The target is a glycerophosphodiester phosphodiesterase (GP-PDE) domain protein from Pseudomonadota, and the sequence shown may be only one domain of it. Enzymes of this family typically hydrolyse glycerophosphodiesters. The binder is a 65-residue minibinder. Nothing here has been measured in a lab: the structures are computed, and each effect is called from how a structure prediction model rates the interface.

Target sequence: MSARTTLQSFDWRTLAIARKIAPEIETACLTSEDSNFDTVKPDASGRSPWHAGLTFAEYVGSVPKLVEAAGCAVWSANAPSLTKARIDEAHALKLKVLAWTVNDRAEMSRLIDLGVDGLITDYPDRLGKLLEERGIRWR

Starting binder sequence: EEILEIFKNYPESKNPPGLMISKDGDTTSPVYFKDGKFIIEIDDGKSIEKKSFKEFSEALKWFLN

Here is the predicted structure of the unmutated complex.
């Protein structure tokens, strides 16, 4: 009960293989929807090489549905791509949502208000103080 | 086998796939393939230790233990 192991990757094939090897591993599906690095948008064939054969269109253009179908328990998204609606959808599918990489305190506050379940940051002390001030306990 | 071919398609200098493993939200450990071995880099704050394994399954099971 003292430790939970999480494996994360942008290439979801590695996550699927890892879950077969060790079913107790929690997997986090990483996505990036940045114009310079977009792992979600399909190529001309309608596929993304990152998603273990799943296609964005097949899941009604929903990244949370795609992540859930891939077998991940966690969706780790680049922070600018997150909206309240997307976080609410992920939660309805029983997914935890992490945002990366969030170093600015004001941005941490904004994402906490949107309902993320965690933040990936280079300043864990800064985040810890903010969570304490707000009475938030993430698990 | 299958996992090896996936790793070989990622040159060392490319950003994806972001493969990292951790316990309880501790510092994440990158997992990669180099020189015929799967490597997990453990950083305990004082030094970086590289653990190498012939098989991906061995690396995962070692980290879980």
């Amino acid at each position: 009960m003292s430790a939970r192991t999480t494996l994360q990757s942008f290439d979801w094939r590695t996550l699927a293989i890892a879950r077969k090897i060790a079913p107790e591993i929690e997997t986090a599906c990483l996505t990036s929807e940045d114009s310079n690095f977009d792992t979600v948008k399909p190529d001309a064939s309608g596929r993304s090489p990152w998603h273990a054969g799943l296609t964005f269109a097949e899941y009604v253009g929903s990244v949370p549905k795609l992540v859930e179908a891939a077998g991940c328990a966690v969706w780790s998204a680049n922070a600018p791509s997150l909206t309240k609606a997307r976080i609410d959808e992920a939660h309805a599918l029983k997914l935890k949502v992490l945002a990366w990489t969030v170093n600015d305190r004001a941005e941490m506050s904004r994402l906490i208000d949107l309902g993320v379940d965690g933040l990936i940051t280079d300043y864990p002390d800064r985040l810890g103080k903010l969570l304490e001030e707000r009475g938030i306990r993430w698990r | 086998e299958e996992i090896l071919e996936i790793f070989k398609n990622y040159p060392e200098s490319k950003n994806p796939p972001g493969l990292m493993i951790s316990k309880d939200g501790d510092t994440t450990s990158p997992v990669y393939f180099k020189d015929g071995k799967f490597i997990i880099e453990i950083d305990d704050g004082k030094s970086i230790e590289k653990k190498s394994f012939k098989e991906f399954s061995e690396a995962l099971k070692w980290f879980l233990n």

The site on the target combines a strand (Thr6 to Ser9), a helix running from Arg13 to Ile21, and loops around Leu119 to Thr121, with Pro124 and Leu127 close by. The binder covers it with its first helix, its first strand and its second helix. Each mutant below is compared with the parent sequence, meaning the best design so far, and replaces it only if predicted to bind better.

The first mutant carries Pro17Ala and Met20Leu. In the parent sequence, Pro17 makes backbone hydrogen bonds to target Ser9 and Phe10, while Met20 pairs backbone to backbone with target Gln8 and lies against it. Predicted binding change for the pair: a decrease. Leu20 keeps the backbone pairing, but Ala17 only grazes target Leu30, and the binder shifts, costing Tyr10 its hydrogen bond to target Asp11. The lost polar contacts may outweigh a new salt bridge between binder Glu2 and target Arg13.

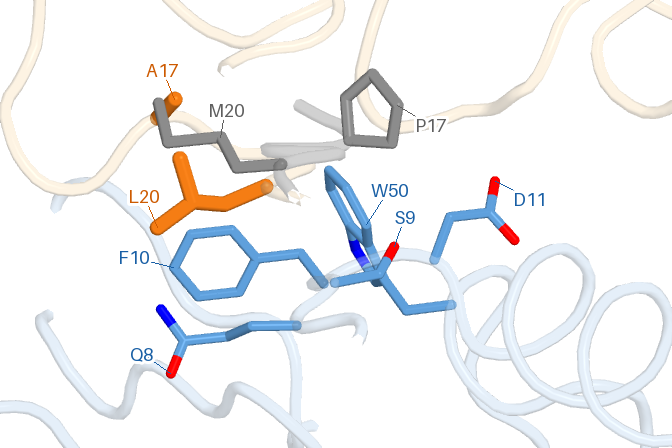
Pro17Ala and Met20Leu beside target Gln8, Ser9 and Phe10, with old side chains gray, new ones orange and target residues blue. Here and below, any dashes link polar atoms that lie close in one sampled model; only those that persist from model to model count as bonds in the text.

The next mutant combines Tyr10Arg, at the residue hydrogen-bonded to target Asp11, with Pro16Lys, at a loop position without steady contact. Verdict: a predicted loss. Arg10 merely skims Asp11, while Lys16 settles against target Phe10 and Phe37. Opposite charge alone apparently does not replace the tyrosine's hydrogen bond.

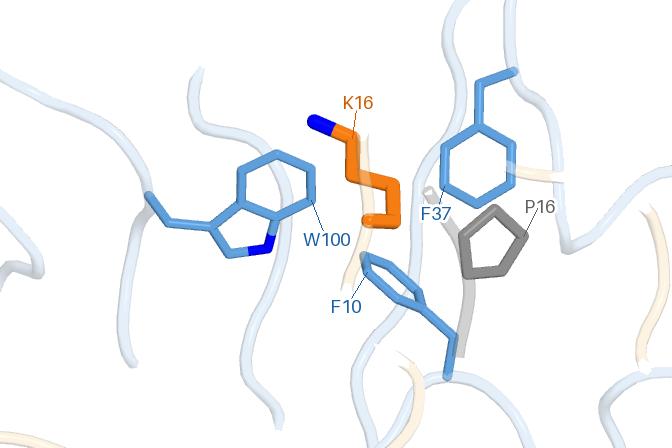
Pro16Lys near target Phe10, Phe37 and Trp100, with the old binder laid onto the new pose.

Three substitutions come together next: Pro16Ile in the loop, Ile21Trp on the strand, where isoleucine covers target Thr5 and Leu7, and Phe56Asp on the second helix, where phenylalanine covers target Ala18 and Ile21. The predicted outcome is a large loss of binding to the target. The model finds no placement it trusts, so no new contacts can be read. A charged aspartate facing alanine and isoleucine is one plausible cause, and the bulk of tryptophan another.

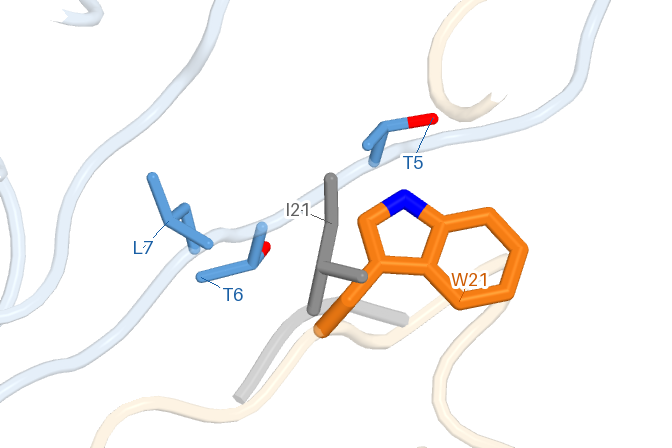
Ile21Trp beside target Thr5, Thr6 and Leu7.

The following mutant has Pro16Asn, Gly18Pro and Ile21Leu. Residue 16 has no steady contact, Gly18 skims several target residues including Ser9, and Ile21 packs against Thr5 and Leu7. By prediction, this is a better binder, and all three substitutions are carried forward. Pro18 now offers backbone hydrogen bonds to target Ser9 and Thr14, Leu21 keeps Leu7 but gives up Thr5, and Asn16 still touches nothing steadily. The new hydrogen bonds may help, though the three effects cannot be separated.

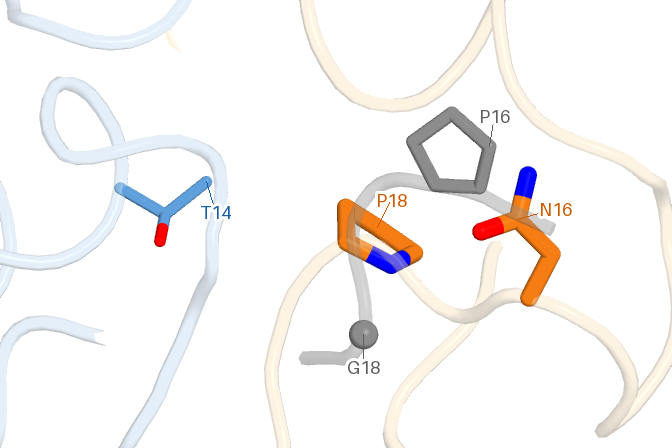
Gly18Pro and Pro16Asn near target Thr14, with the old binder laid onto the new pose.

Asp26Asn and Phe38Tyr are introduced next, at two positions without steady target contact. Under this pair, predicted affinity for the target goes up, and both substitutions join the parent sequence. The side chain of Asn26 hydrogen-bonds to the backbone of target Leu119, its backbone pairs with Thr121, and it rests on Leu127. Nearby, Thr27 now meets Pro124 and Thr28 meets Ile120. Tyr38 still touches nothing, so the likelier source is the neutral amide at 26, although the pair is not isolated.

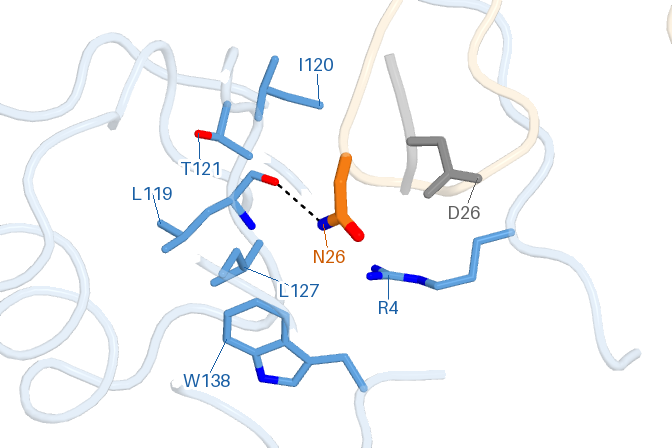
Asp26Asn near target Leu119, Ile120, Thr121 and Leu127, with the old binder laid onto the new pose.

Two helix positions change in the next mutant: Ile6Met, where isoleucine leans on target Arg13, and Leu64Val, where leucine covers target Glu24 and Ile25. Predicted binding change: a large decrease. The computed placement is too uncertain to give contacts. Valine is shorter than leucine and may cover less, but the structure cannot confirm it.

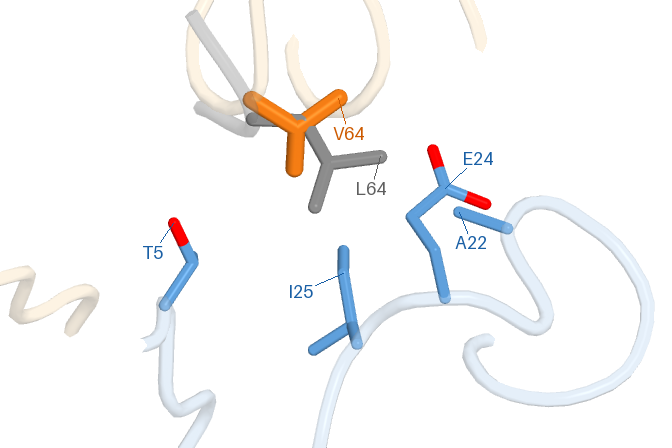
Leu64Val beside target Thr5, Ala22, Glu24 and Ile25.

Pro18Gly, Thr28Pro and Ile39Val follow. Pro18 holds backbone hydrogen bonds to target Ser9 and Thr14, Thr28 packs on Ile120, and Ile39 has no steady contact. Verdict: a large predicted loss. Gly18 only brushes the target, Pro28 loses Ile120, and Asn26 drops all its contacts with Leu119, Thr121 and Leu127. Losing both sets of hydrogen bonds would fit the result, whichever substitution is responsible.

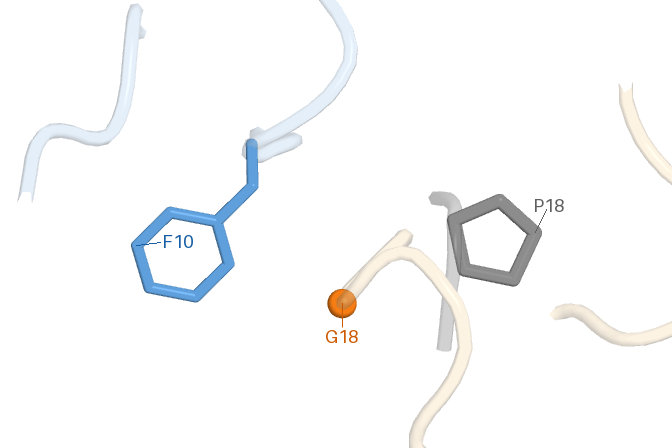
Pro18Gly near target Phe10, with the old binder laid onto the new pose.

The next mutant pairs Ile6Leu, at the residue against target Arg13, with Leu19Ala, at the strand residue packed on target Leu7, and Lys23His, where lysine only skims Arg4 and Thr5. The predicted outcome is a loss of binding to the target. Leu6 reaches Arg13 and Thr14, and His23 packs on Thr5, but Ala19 barely meets its neighbours. Alanine is probably too small to cover Leu7.

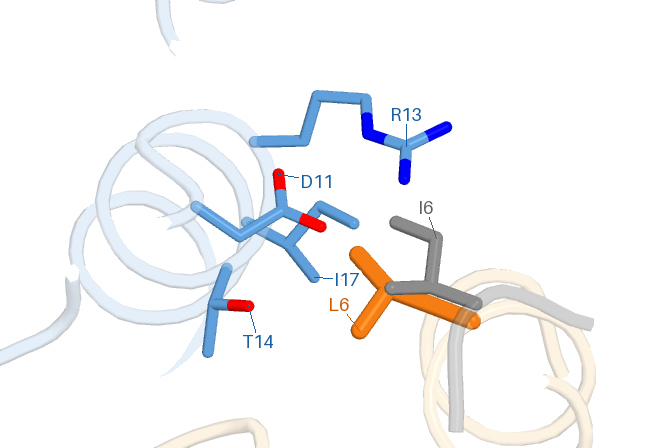
Ile6Leu beside target Asp11, Arg13, Thr14 and Ile17.

Gly25Gln, Ser57Trp and Leu60Gln are tested together. Gly25 and Ser57 make only glancing contacts, whereas Leu60 packs on target Ala18 and Ile21. The mutant is predicted to be a much worse binder. With no dependable placement, the contacts explain nothing directly, though polar glutamine is a poor match for the nonpolar surface under residue 60.

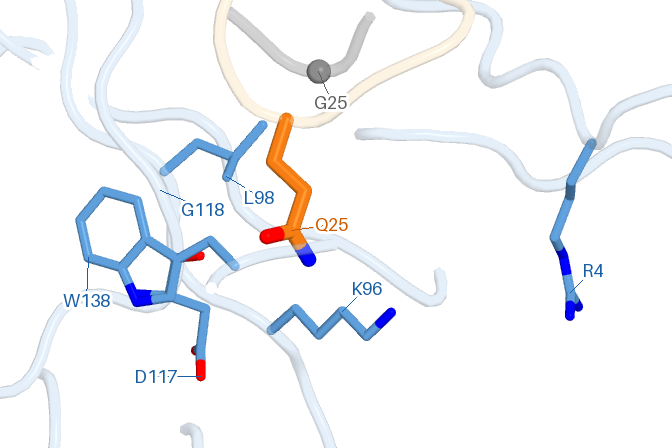
Gly25Gln near target Arg4, Lys96, Leu98 and Trp138.

Ile6Glu, Met20Tyr and Lys23Gln come next, replacing the isoleucine on target Arg13, the methionine paired through its backbone with Gln8, and the lysine that skims Arg4 and Thr5. Predicted affinity for the target goes down sharply. Glu6 forms a salt bridge with Arg13 but sits near Asp11, which carries the same charge. Tyr20 keeps the backbone pairing and adds Phe10 and Leu30, yet Phe56 loses Ala18 and Ile21. Charge repulsion at Asp11 may contribute.

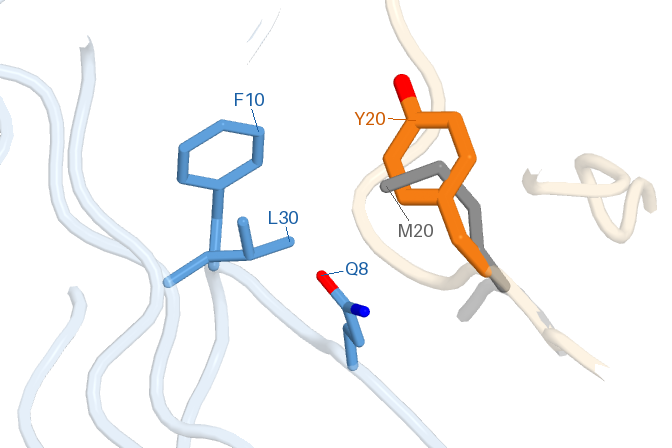
Met20Tyr beside target Gln8, Phe10 and Leu30.

In another mutant, Lys23Leu joins Phe56Leu and Leu60Tyr. Both helix residues, Phe56 and Leu60, pack on target Ala18 and Ile21, while Lys23 only grazes the target. Predicted binding change: a large decrease. Leu56 has no steady contact, Tyr60 shifts to Ile21 and Ala22, and Leu23 still only grazes. Leucine, smaller than phenylalanine, may leave part of the nonpolar patch uncovered.

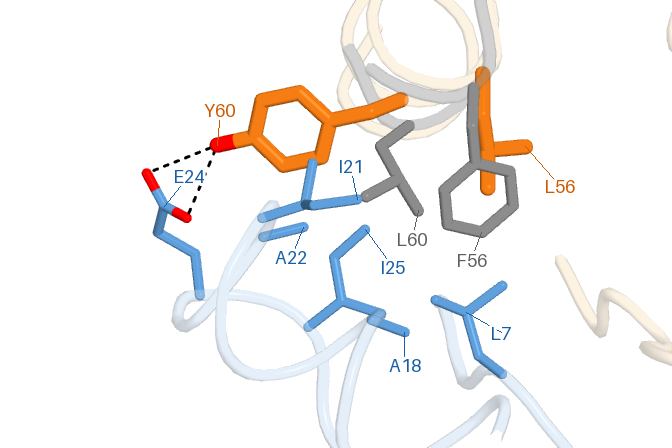
Leu60Tyr and Phe56Leu beside target Ala18, Ile21 and Ala22.

Tyr10Lys and Leu19Val are paired next. Tyr10 hydrogen-bonds to and packs on target Asp11, and Leu19 packs on Leu7. Verdict: a large predicted loss. Lys10 merely brushes target Trp50, and Val19 covers both Leu7 and Thr14, but Asn26 loses its loop contacts. Since Val19 keeps its nonpolar contact, the losses at 10 and 26 look more telling.

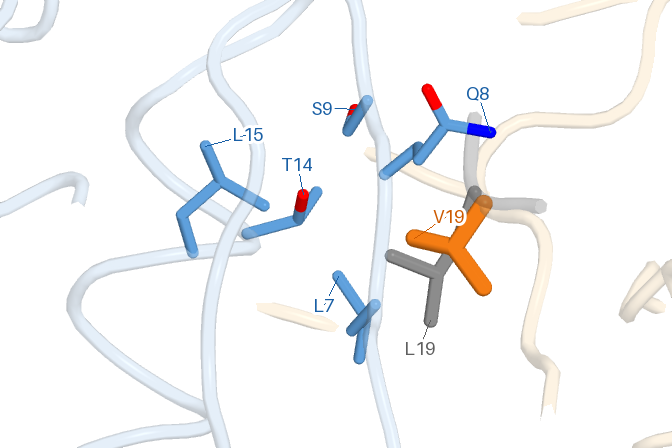
Leu19Val beside target Leu7, Gln8, Ser9 and Thr14.

Leu19Glu and Met20Ser bring polar side chains to the strand, where Leu19 packs on target Leu7 and Met20 pairs with the backbone of Gln8. The predicted outcome is a large loss of binding to the target. Glu19 hydrogen-bonds to Ser9 and Thr14, and Ser20 keeps the pairing and bonds to Gln8, but Asn26 again lets go of its loop. The new polar contacts apparently do not repay the lost cover over Leu7.

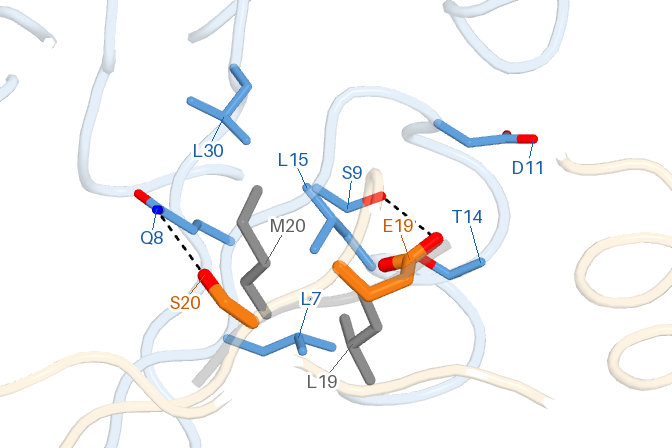
Leu19Glu and Met20Ser beside target Leu7, Gln8, Ser9 and Thr14.

Leu19Met, Thr27Val and Phe56His alter residues that pack on target Leu7, on Pro124, and on Ala18 with Ile21, respectively. This is a much worse binder by prediction. The model reaches no clear placement, so the cause stays open; histidine, more polar than phenylalanine, may suit the Ala18 and Ile21 patch less well.

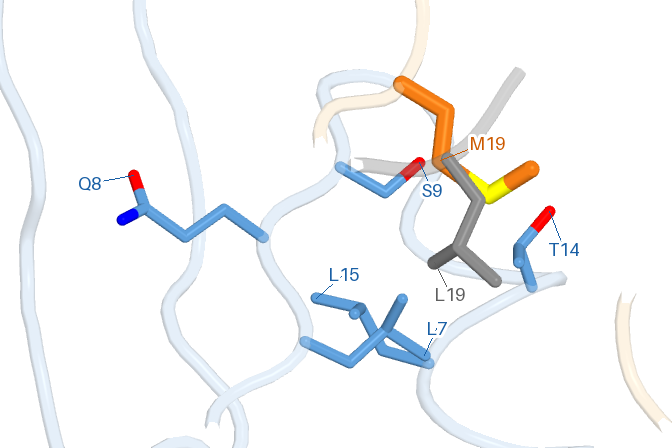
Leu19Met beside target Leu7, Gln8, Ser9 and Thr14.

Ile3Leu, Leu19Asn and Phe63Trp are combined next. Ile3 packs on target Thr14 and Ile17, while Leu19 and Phe63 both cover Leu7. Predicted affinity for the target goes down sharply. Leu3 keeps only Ile17, Asn19 hydrogen-bonds to Gln8, and Trp63 moves to Thr5. The binder shifts, and Tyr10 loses Asp11. Polar asparagine probably cannot replace leucine's nonpolar cover.

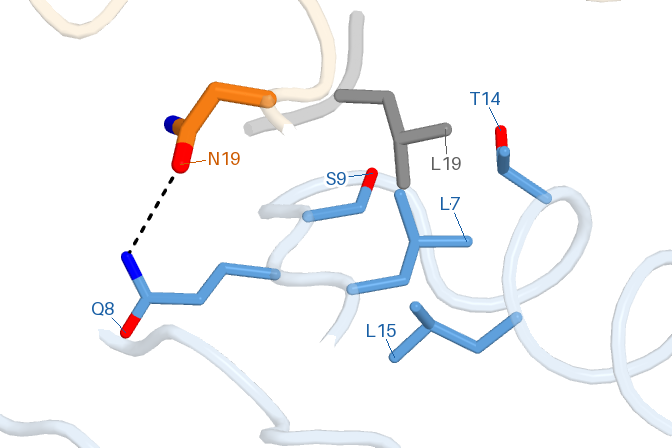
Leu19Asn beside target Leu7, Gln8, Ser9 and Thr14.

The next mutant has Tyr10Asn, at the residue bound to target Asp11, Leu19Tyr, at the residue on Leu7, and Lys23Met, at the grazing lysine. Predicted binding change: a large decrease. No reliable placement emerges. Asparagine is smaller than tyrosine and may fall short of Asp11, but that remains a guess.

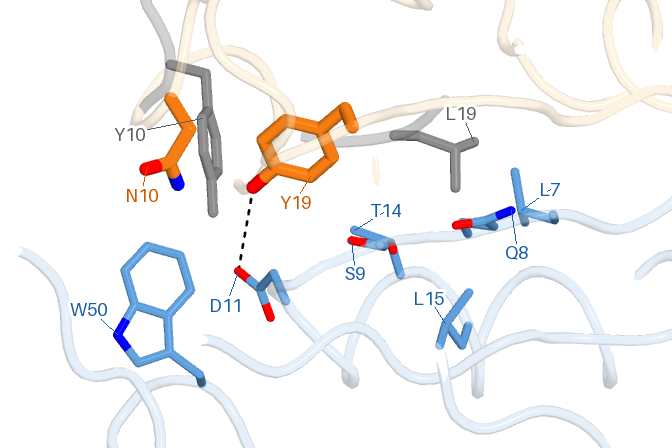
Leu19Tyr and Tyr10Asn beside target Leu7, Asp11, Thr14 and Trp50.

Leu19Tyr returns alongside Pro18Leu and Leu60Tyr. Pro18 supplies backbone hydrogen bonds to target Ser9 and Thr14, Leu19 covers Leu7, and Leu60 covers Ala18 and Ile21. Verdict: a large predicted loss. The placement is again unresolved, so the contacts offer no explanation; the bulk of two added tyrosines is one possibility.

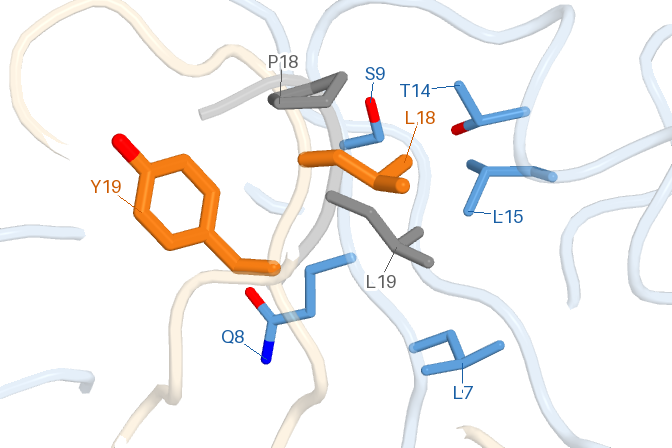
Leu19Tyr and Pro18Leu near target Leu7, Ser9 and Thr14, with the mutant laid onto the parent pose.

Glu2Gln, Leu19Lys and Met20Lys are made together. Glu2 packs on target Ile17, Leu19 on Leu7, and Met20 pairs with the backbone of Gln8. The predicted outcome is a large loss of binding to the target. The binder moves: Gln2 pairs through its backbone with Arg4 and Thr6, both lysines lack steady contact, and Tyr10 loses Asp11. A charged lysine is an unlikely partner for Leu7.

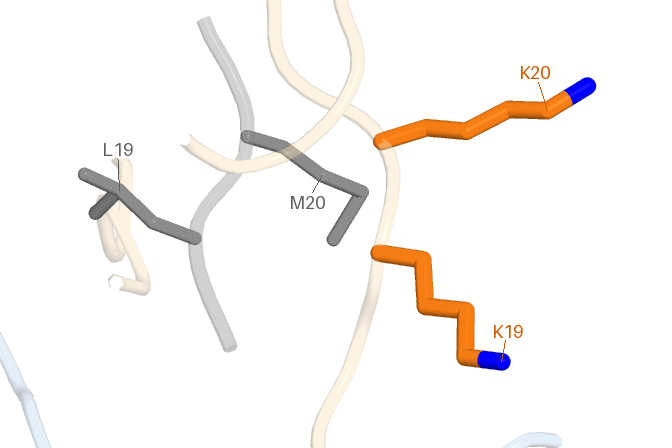
Leu19Lys and Met20Lys with the old binder laid onto the new pose, where no target residue is close enough to be drawn.

The best design overall is therefore the parent sequence carrying Pro16Asn, Gly18Pro, Ile21Leu, Asp26Asn and Phe38Tyr, predicted to bind far better than the start.

Final binder sequence: EEILEIFKNYPESKNNPPLMLSKDGNTTSPVYFKDGKYIIEIDDGKSIEKKSFKEFSEALKWFLN

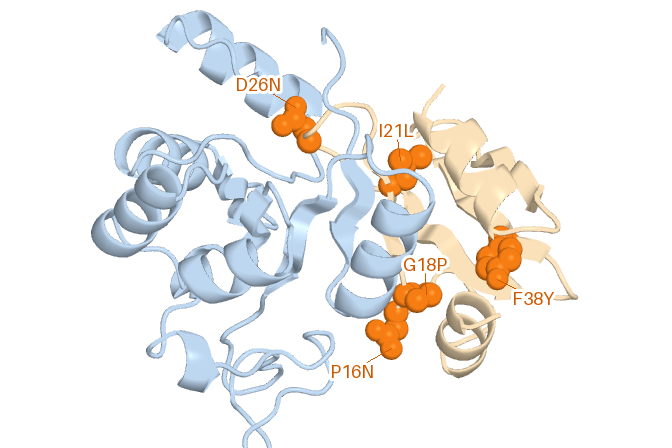
The whole final complex, with the target pale blue, the binder pale orange and the side chains that differ from the start shown as orange spheres.

For this target, the predictions favor a nonpolar strand and second helix on the binder, framed by a few well-placed hydrogen bonds. Leucine at 19 and 21 covers target Leu7; every replacement tried at 19, whether small, polar, charged or aromatic, sits in a weaker mutant. Phenylalanine at 56 and leucine at 60 suit Ala18 and Ile21, and polar or charged side chains there are best avoided. Tyrosine at 10 serves Asp11 better than the arginine, lysine or asparagine mutants do. Proline at 18 and asparagine at 26 accompany the gains, through hydrogen bonds to Ser9 and Thr14 and to the Leu119 to Thr121 loop. At 20, the backbone pairing with Gln8 is worth keeping but not sufficient, since several weaker mutants retain it. Every mutant here combines substitutions, so these preferences are inferences about positions, not isolated effects, and single substitutions at 19, 26 and 56 would test them most directly.